The target is a DUF1990 domain-containing protein from core chlorophytes.

Target sequence, possibly a single domain: MRSRQVNHVDAGASVTAPDLPPAVKDRGYMITTNRRKVGEGQKVYDAAVAAIQKWEQLQLGWNFTTKPAVKTGTKICSATQTVIPWTVLPAQVVYSQDEAADFGGGDKGRRFAVGLASLSGHLLAGEERFAVELHSDGSVWYDVFLFSRPNTLLAWASLPVIKLMQIRYVNDSISALAARVA

Starting nanobody, numbered sequentially rather than by an antibody scheme: QVQLVESGGGLVQAGGSLRLSCAASGRTSGIYVMGWFRQAPGKERESVAAITWGGGTTHYADSVKGRFTISRDNSKNTVYLQMNSLKPEDTAVYYCAANAAVDDNDYGLYFYWGQGTQVTVSS

Structure prediction before any mutation:
């Protein structure tokens, strides 16, 4: 873990999701994303932020992580169980922000976002953003955005299965956070 | 749907070279990755090389690194496998494969396969 480095050149690019820089778009990453309203008001926003700071959105029963502090540079390890023994997937926090946000159309509020980039040894090369938004109408949304490409020949050979698991991962993360703040 | 048409197989002496081509047609806008598998008699099909459609990131099996080169020509939707320093153990049917999405209503990726082309390396 200590010698591992981010395995792609686009670290931090997810911060502007769903809008990726043109050079990043040109690299042909596949994208898996979803969003859901998880509640209303500042209390729900604060609870969702606290849950993400404890990595609760990633404790899915079939996915488990270490739980380091959510700050830039911190390394995290995911364990994912499929049909075979647990697969270990190293990653690093590349940003963590809680800032005023402009959602367009006069809709101003706040966004908390954490970016998690894959490290060497990861099956994929890419990045994921976990974002909680508080909108001007009081609605609180959770948005998961990931971009990736295969980083190994095994990942390429398994890519249809990997994509389905990414879709399930995104949807289960949303359900886990929604349940946590209900 | 994606159709894949392979060419370039044949018989070659050990140490020689061959270049395989795979042209994609049909709904090529959904192609994400293309590449090659091979299957020798009595063995399971194995992945050989892959290239991403955008960015051109490449991956190789350990057994072919330094000898095989995958490349693409996006203008022709074509992928090439340059095979150098061929060995008798490279003898196999080589299959072109692509991962592609079918349409907007199907969020999965699918493998599409060519018919295969025989490569035979004599000692």
């Amino acid at each position: 873990m200590r010698s591992r480095q981010v395995n792609h050149v686009d670290a931090g690019a997810s911060v502007t999701a769903p809008d990726l820089p043109p050079a990043v778009k040109d690299r042909g990453y596949m994208i898996t994303t979803n969003r859901r309203k998880v509640g209303e008001g500042q209390k729900v926003y604060d609870a969702a932020v606290a849950a993400i700071q404890k990595w609760e959105q990633l404790q899915l029963g079939w996915n488990f992580t270490t739980k380091p502090a959510v700050k830039t540079g911190t390394k995290i390890c995911s364990a994912t169980q499929t049909v075979i023994p647990w697969t270990v997937l190293p990653a690093q926090v590349v940003y963590s922000q809680d800032e005023a946000a402009d959602f367009g159309g006069g809709d101003k509020g706040r966004r908390f976002a954490v970016g998690l980039a894959s490290l060497s040894g990861h099956l994929l090369a890419g990045e994921e953003r976990f974002a909680v938004e508080l909108h001007s109408d009081g609605s609180v949304w959770y948005d998961v955005f990931l971009f990736s490409r295969p980083n190994t020949l095994l990942a390429w050979a398994s890519l249809p299965v990997i994509k389905l698991m990414q879709i399930r991962y995104v949807n289960d993360s949303i359900s886990a956070l929604a349940a946590r703040v209900a | 749907q994606v159709q894949l048409v392979e060419s370039g197989g044949g018989l070659v002496q050990a140490g020689g070279s061959l270049r395989l081509s795979c042209a994609a047609s049909g709904r090529t806008s959904g192609i994400y990755v293309m590449g090659w598998f091979r299957q020798a008699p009595g063995k399971e099909r194995e992945s050989v090389a892959a290239i991403t459609w955008g960015g051109g990131t490449t991956h190789y099996a350990d057994s072919v690194k330094g000898r095989f080169t995958i490349s693409r020509d996006n203008s022709k939707n074509t992928v090439y496998l340059q095979m150098n320093s061929l060995k008798p153990e490279d003898t196999a049917v080589y299959y072109c494969a692509a991962n592609a999405a079918v349409d907007d209503n199907d969020y999965g990726l699918y493998f599409y396969w060519g018919q295969g082309t025989q490569v035979t390396v004599s000692s």

All structures and effects on binding here are inferred from computational prediction, not measured.

The first mutant is N99L, in CDR3, where the binder's Asn99 hydrogen-bonds to the target's Trp156 and rests against Leu159. According to the structural model, N99L greatly decreases binding. No reliable binding mode emerges, perhaps because leucine is bulkier and cannot form that bond. The starting design remains the parent sequence, meaning the best so far.

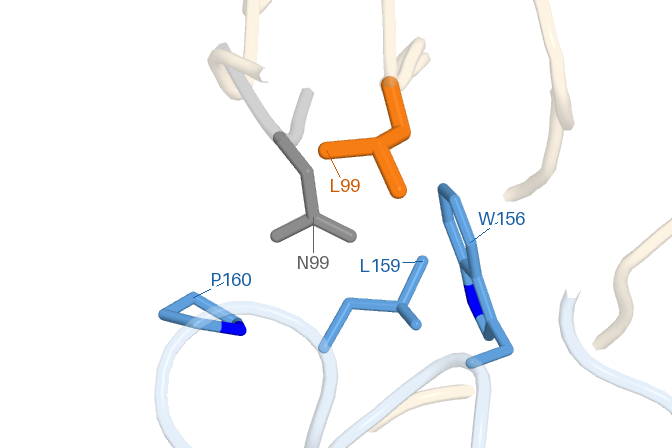
N99L near Trp156, Leu159 and Pro160, with the old side chain gray, the new one orange and target residues blue. Throughout, dashed lines are the polar contacts of just the one model drawn; a bond that most other predictions lack is treated as absent in the text.

Next is Y32I/G55E. In CDR1, Tyr32 lies against the target's Tyr29 and Met30, while Gly55 in CDR2 grazes Arg27. Bottom line on Y32I/G55E: far poorer predicted binding. The binder cannot be placed with confidence. Losing the broad aromatic ring could be responsible, but so could giving Gly55 a side chain.

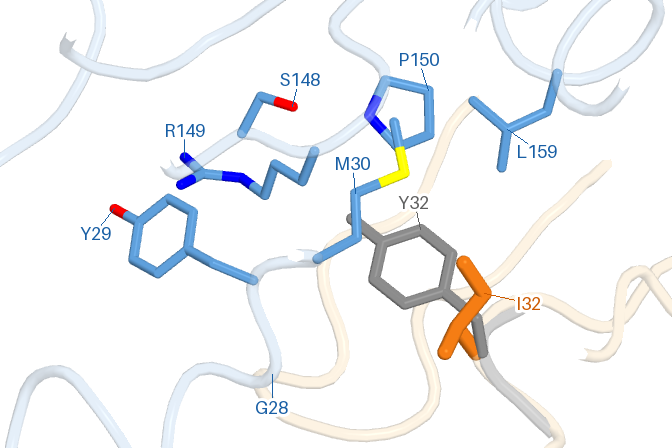
Y32I beside the target's Tyr29 and Met30.

Y32K/G35I replaces the same tyrosine along with Gly35, which skims the target's Trp156. Predicted binding under Y32K/G35I is severely impaired, with no dependable pose. Lysine may be a poor partner for Tyr29 and Met30, or isoleucine may crowd Trp156.

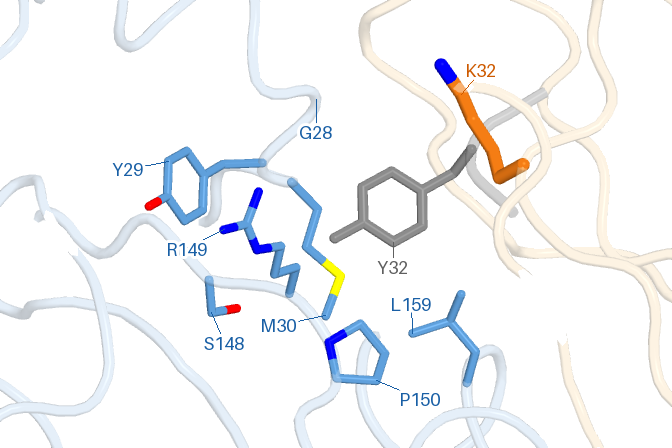
Y32K beside the target's Tyr29 and Met30.

V33G removes a CDR1 side chain that contacts the target's Pro150 and Trp156. Carrying V33G, the binder is expected to attach more firmly, and this becomes the parent sequence. Gly33 only brushes Trp156, which also loses its contact with the binder's Ser47 and its hydrogen bond with Asn99. Those losses don't explain a gain, though glycine may give the large indole ring room to settle.

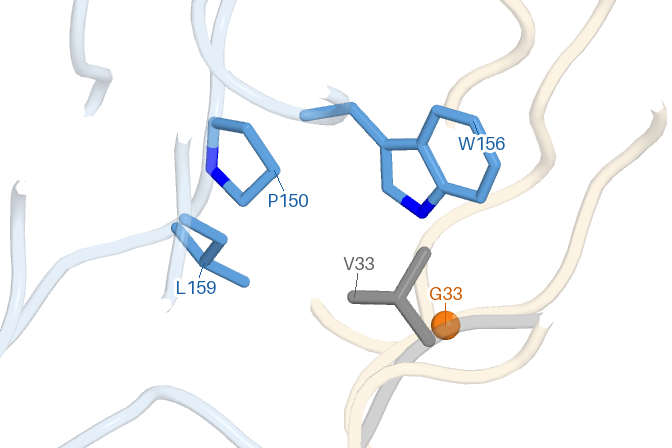
V33G near the target's Pro150, Trp156 and Leu159.

G33S/G35R replaces two glycines that each lightly touch the target's Trp156. When G33S/G35R is introduced, the modelled complex is much weaker and has no clear geometry. Space around the tryptophan is probably limited, especially for arginine, though neither replacement is tested alone.

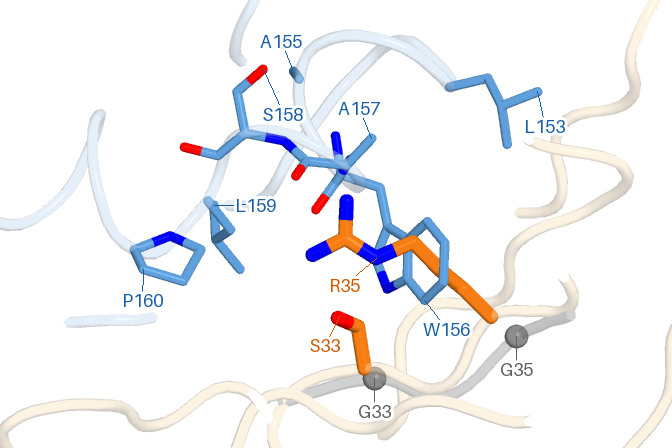
G33S/G35R by the target stretch from Leu153 to Pro160, including Trp156.

G108D alters a CDR3 glycine in marginal contact with the target's Lys163 and Ile167. According to the model, G108D sharply decreases binding. No credible pose remains, even though aspartate could in principle pair with the lysine. The loop may need glycine's backbone freedom here.

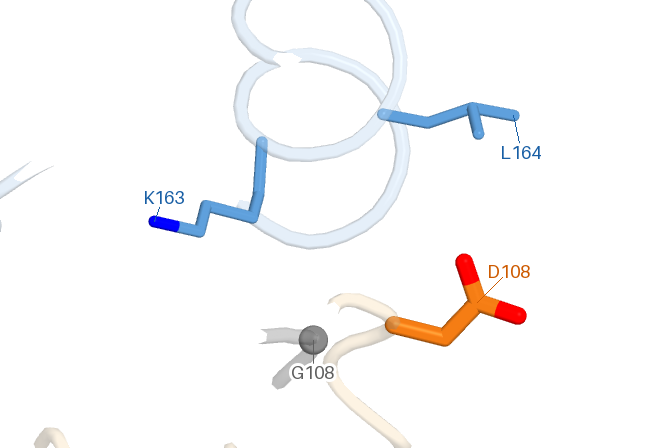
G108D near the target's Lys163 and Leu164.

H59Q changes a CDR2 histidine that lies along the target's Asn151, Thr152 and Leu153. Bottom line on H59Q: poorer predicted binding. The pose shifts and Gln59 meets Trp156 instead. The binder's Gly54 loses its backbone hydrogen bonds with Arg27 and Arg149, and its Leu109 leaves Leu159. The flat imidazole ring seems to keep the binder in register better than a flexible amide does.

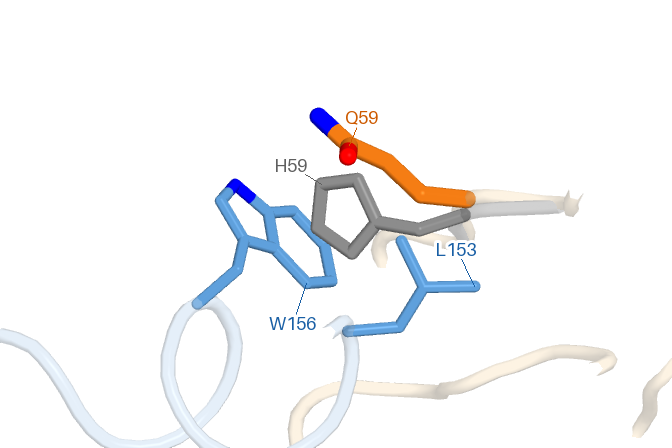
H59Q near the target's Leu153 and Trp156.

In G35L/A50S/D106N, Gly35 skims the target's Trp156 and Ala50 in CDR2 sits against it. Asp106 in CDR3 holds Lys163 through a salt bridge and a backbone hydrogen bond. Computed binding under this mutant is badly impaired, and the binder finds no convincing position. Added bulk or polarity beside Trp156 could be the cause, as could the lost charge.

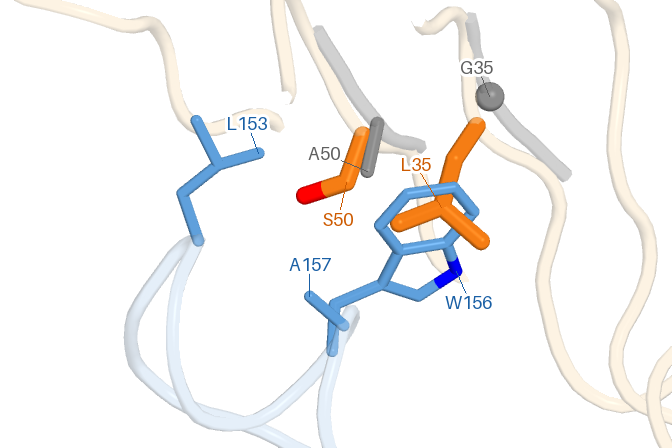
G35L/A50S near the target's Leu153, Trp156 and Ala157.

Y32V changes only the tyrosine that covers the target's Tyr29 and Met30. Carrying Y32V, the binder is predicted to attach far less firmly, with no trustworthy pose. This isolates position 32 and suggests that a short hydrophobic side chain cannot supply the ring's reach and surface.

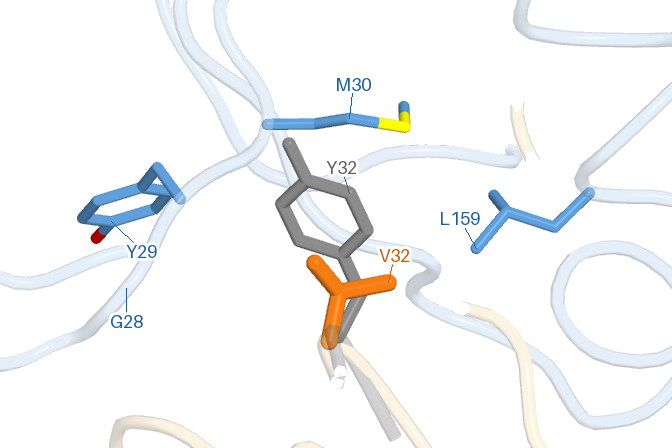
Y32V near the target's Gly28, Tyr29, Met30 and Leu159.

T52I/Y110E pairs a CDR2 threonine that contacts the target's Pro150 with a CDR3 tyrosine that grazes Pro160. When T52I/Y110E is introduced, the predicted complex is tighter, so both replacements enter the parent sequence. Ile52 keeps Pro150 and also reaches Gly28 and Trp156, while Glu110 stays peripheral. Extra nonpolar packing at 52 is a plausible reason, but the two effects aren't separated.

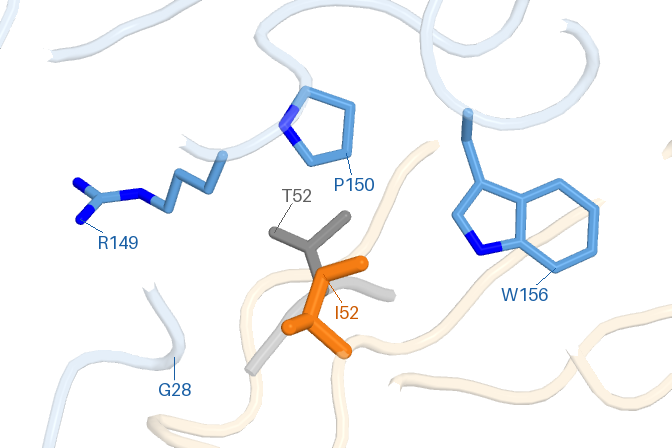
T52I among the target's Gly28, Arg149, Pro150 and Trp156.

In G54D/F111L, Gly54 in CDR2 lightly touches the target's Asp26, Arg27 and Gly28, and Phe111 in CDR3 covers Trp156, Ala157 and Pro160. According to the model, G54D/F111L strongly decreases binding. The placement becomes uncertain. Aspartate might strain the loop or repel Asp26, and leucine offers less surface than phenylalanine.

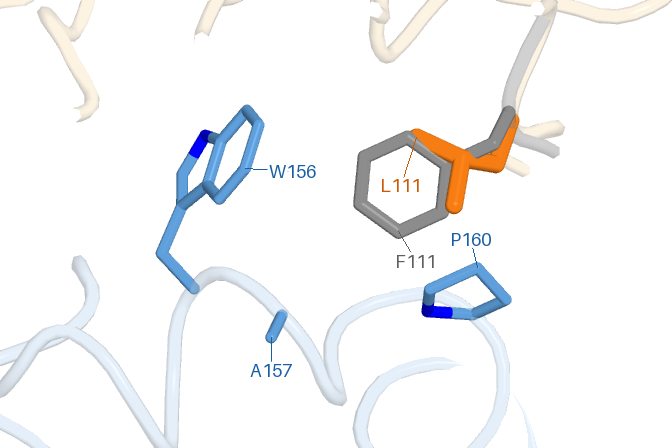
F111L beside the target's Trp156, Ala157 and Pro160.

F111M changes that phenylalanine alone, over the same three target residues. Bottom line on F111M: much poorer predicted binding, again without a reliable pose. Since methionine is also hydrophobic, the patch probably needs a rigid aromatic face, which commonly packs well against tryptophan and proline.

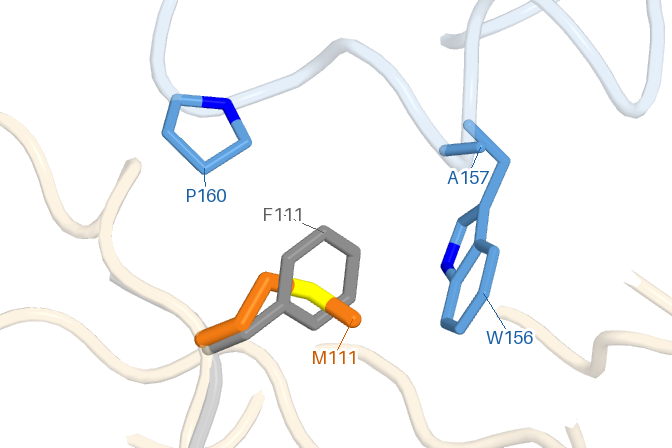
F111M beside the target's Trp156, Ala157 and Pro160.

Next comes I52W/D106A/E110F. Ile52 contacts the target's Gly28, Pro150 and Trp156, Asp106 forms a salt bridge with Lys163, and Glu110 brushes Pro160. Predicted binding under this mutant is improved, making it the parent sequence. Trp52 hydrogen-bonds to the Gly28 backbone and lies against Arg149, Pro150 and Leu159, while Ala106 and Phe110 make only glancing contact. The indole's large surface and hydrogen-bond donor may explain the gain, though it isn't isolated. The salt bridge appears dispensable in this combination.

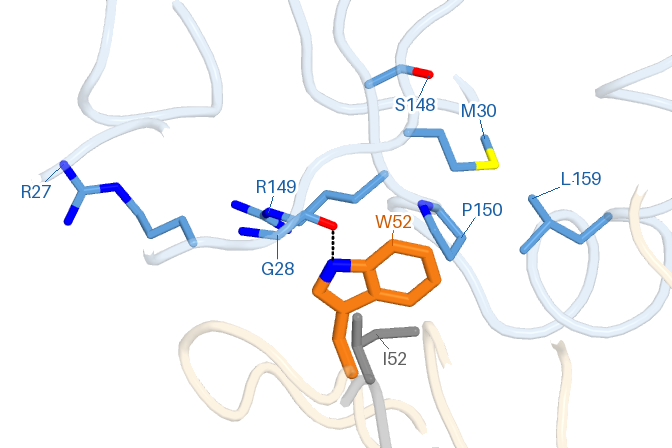
I52W among the target's Gly28, Arg149, Pro150 and Leu159.

In A50E/A106G/L109F, Ala50 rests on the target's Trp156, Ala106 grazes Lys163, and Leu109 in CDR3 sits among Met30, Leu159 and Lys163. Carrying these replacements, the binder is expected to attach much less firmly. No clear pose results. A charge buried against Trp156, a looser loop or an oversized ring at 109 could each contribute.

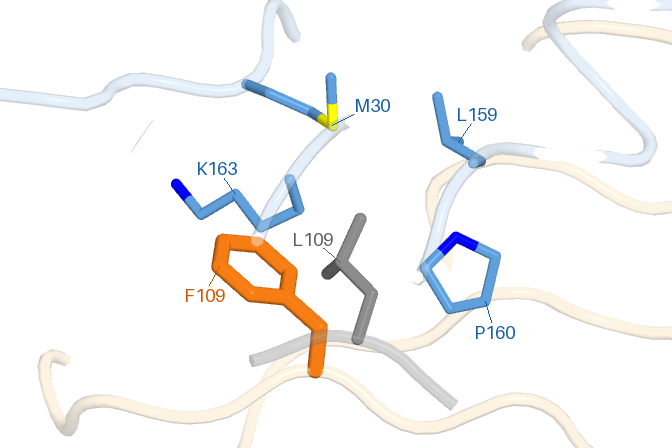
L109F among the target's Met30, Leu159, Pro160 and Lys163.

L109D replaces only the leucine wedged among the target's Met30, Leu159 and Lys163. When L109D is introduced, the modelled complex is far weaker. Asp109 keeps no consistent contact, and the binder's Trp52 and His59 lose their hydrogen bonds to the backbones of Gly28 and Pro150. New contacts of Tyr32 with Gly28 and Trp52 with Trp156 don't compensate. Despite the lysine, this site appears to want a nonpolar side chain.

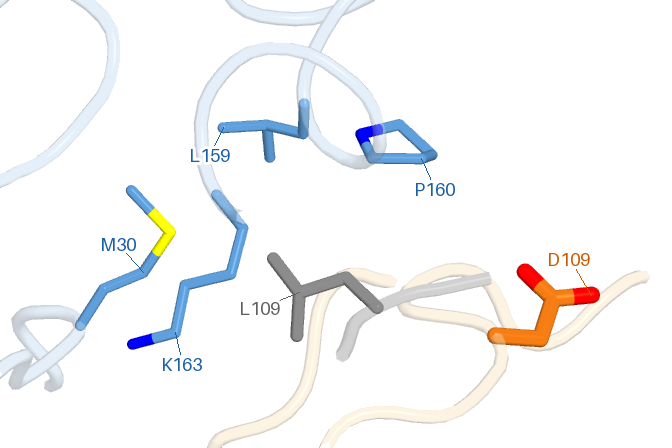
L109D among the target's Met30, Leu159, Pro160 and Lys163.

A50L/T57A/A106D changes Ala50 against the target's Trp156, Thr57 in CDR2 against Arg149, and Ala106 at the edge of Lys163. According to the model, this mutant decreases binding, so the parent sequence stays. Leu50 and Ala57 keep the same partners, and Asp106 regains its salt bridge and backbone hydrogen bond to Lys163. The binder's Leu109 picks up Pro160, while His59 loses Thr152. Leu50 may crowd Trp156, but the contacts don't identify a cause.

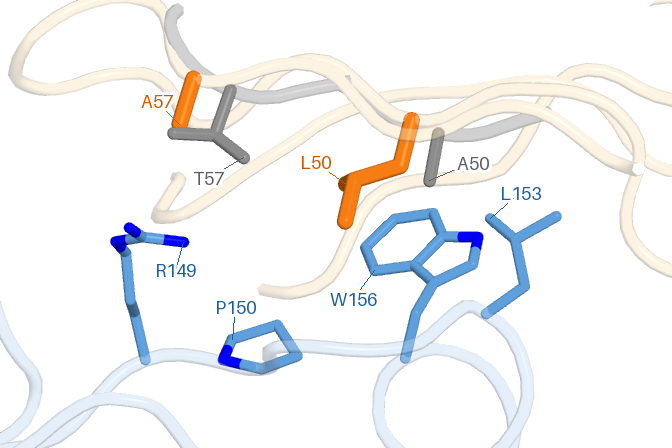
A50L/T57A near the target's Arg149, Pro150, Leu153 and Trp156.

The best design overall is V33G/T52W/D106A/Y110F relative to the start. It is predicted to bind far better than the starting nanobody, with moderate confidence in the modelled interface.

Final sequence: QVQLVESGGGLVQAGGSLRLSCAASGRTSGIYGMGWFRQAPGKERESVAAIWWGGGTTHYADSVKGRFTISRDNSKNTVYLQMNSLKPEDTAVYYCAANAAVDDNAYGLFFYWGQGTQVTVSS

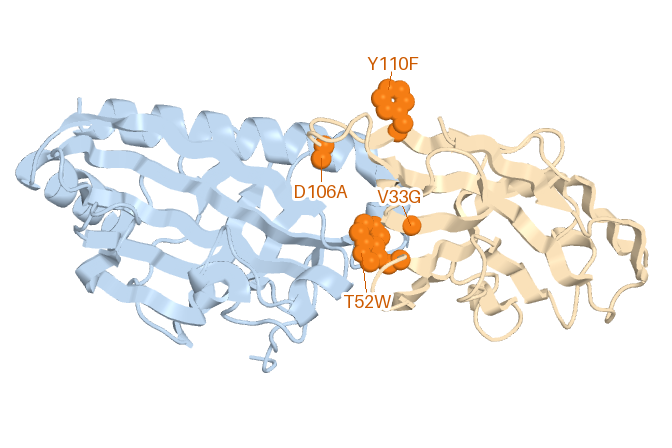
The final complex, with the target pale blue, the binder pale orange and side chains that differ from the start as orange spheres.

The predictions favor a binder that leaves room for the target's Trp156 and surrounds the neighboring surface with rings and nonpolar side chains. Single replacements support Tyr32 against Tyr29 and Met30, His59 along Asn151 to Leu153, and Phe111 over Trp156, Ala157 and Pro160. They also support Leu109 by Met30 and Leu159, Asn99 beside Trp156, and glycine at 33 and 108. Combined replacements suggest, less securely, a large hydrophobic residue at 52, preferably tryptophan reaching Gly28 and Pro150, with Gly35 and Ala50 kept small. Position 110 seems tolerant.

The changes to avoid are removing the rings at 32, 59 or 111, adding bulk or charge around Trp156, and placing aspartate at 108 or 109. In these models, fitting the target's nonpolar surface appears to matter more than pairing a charge with Lys163.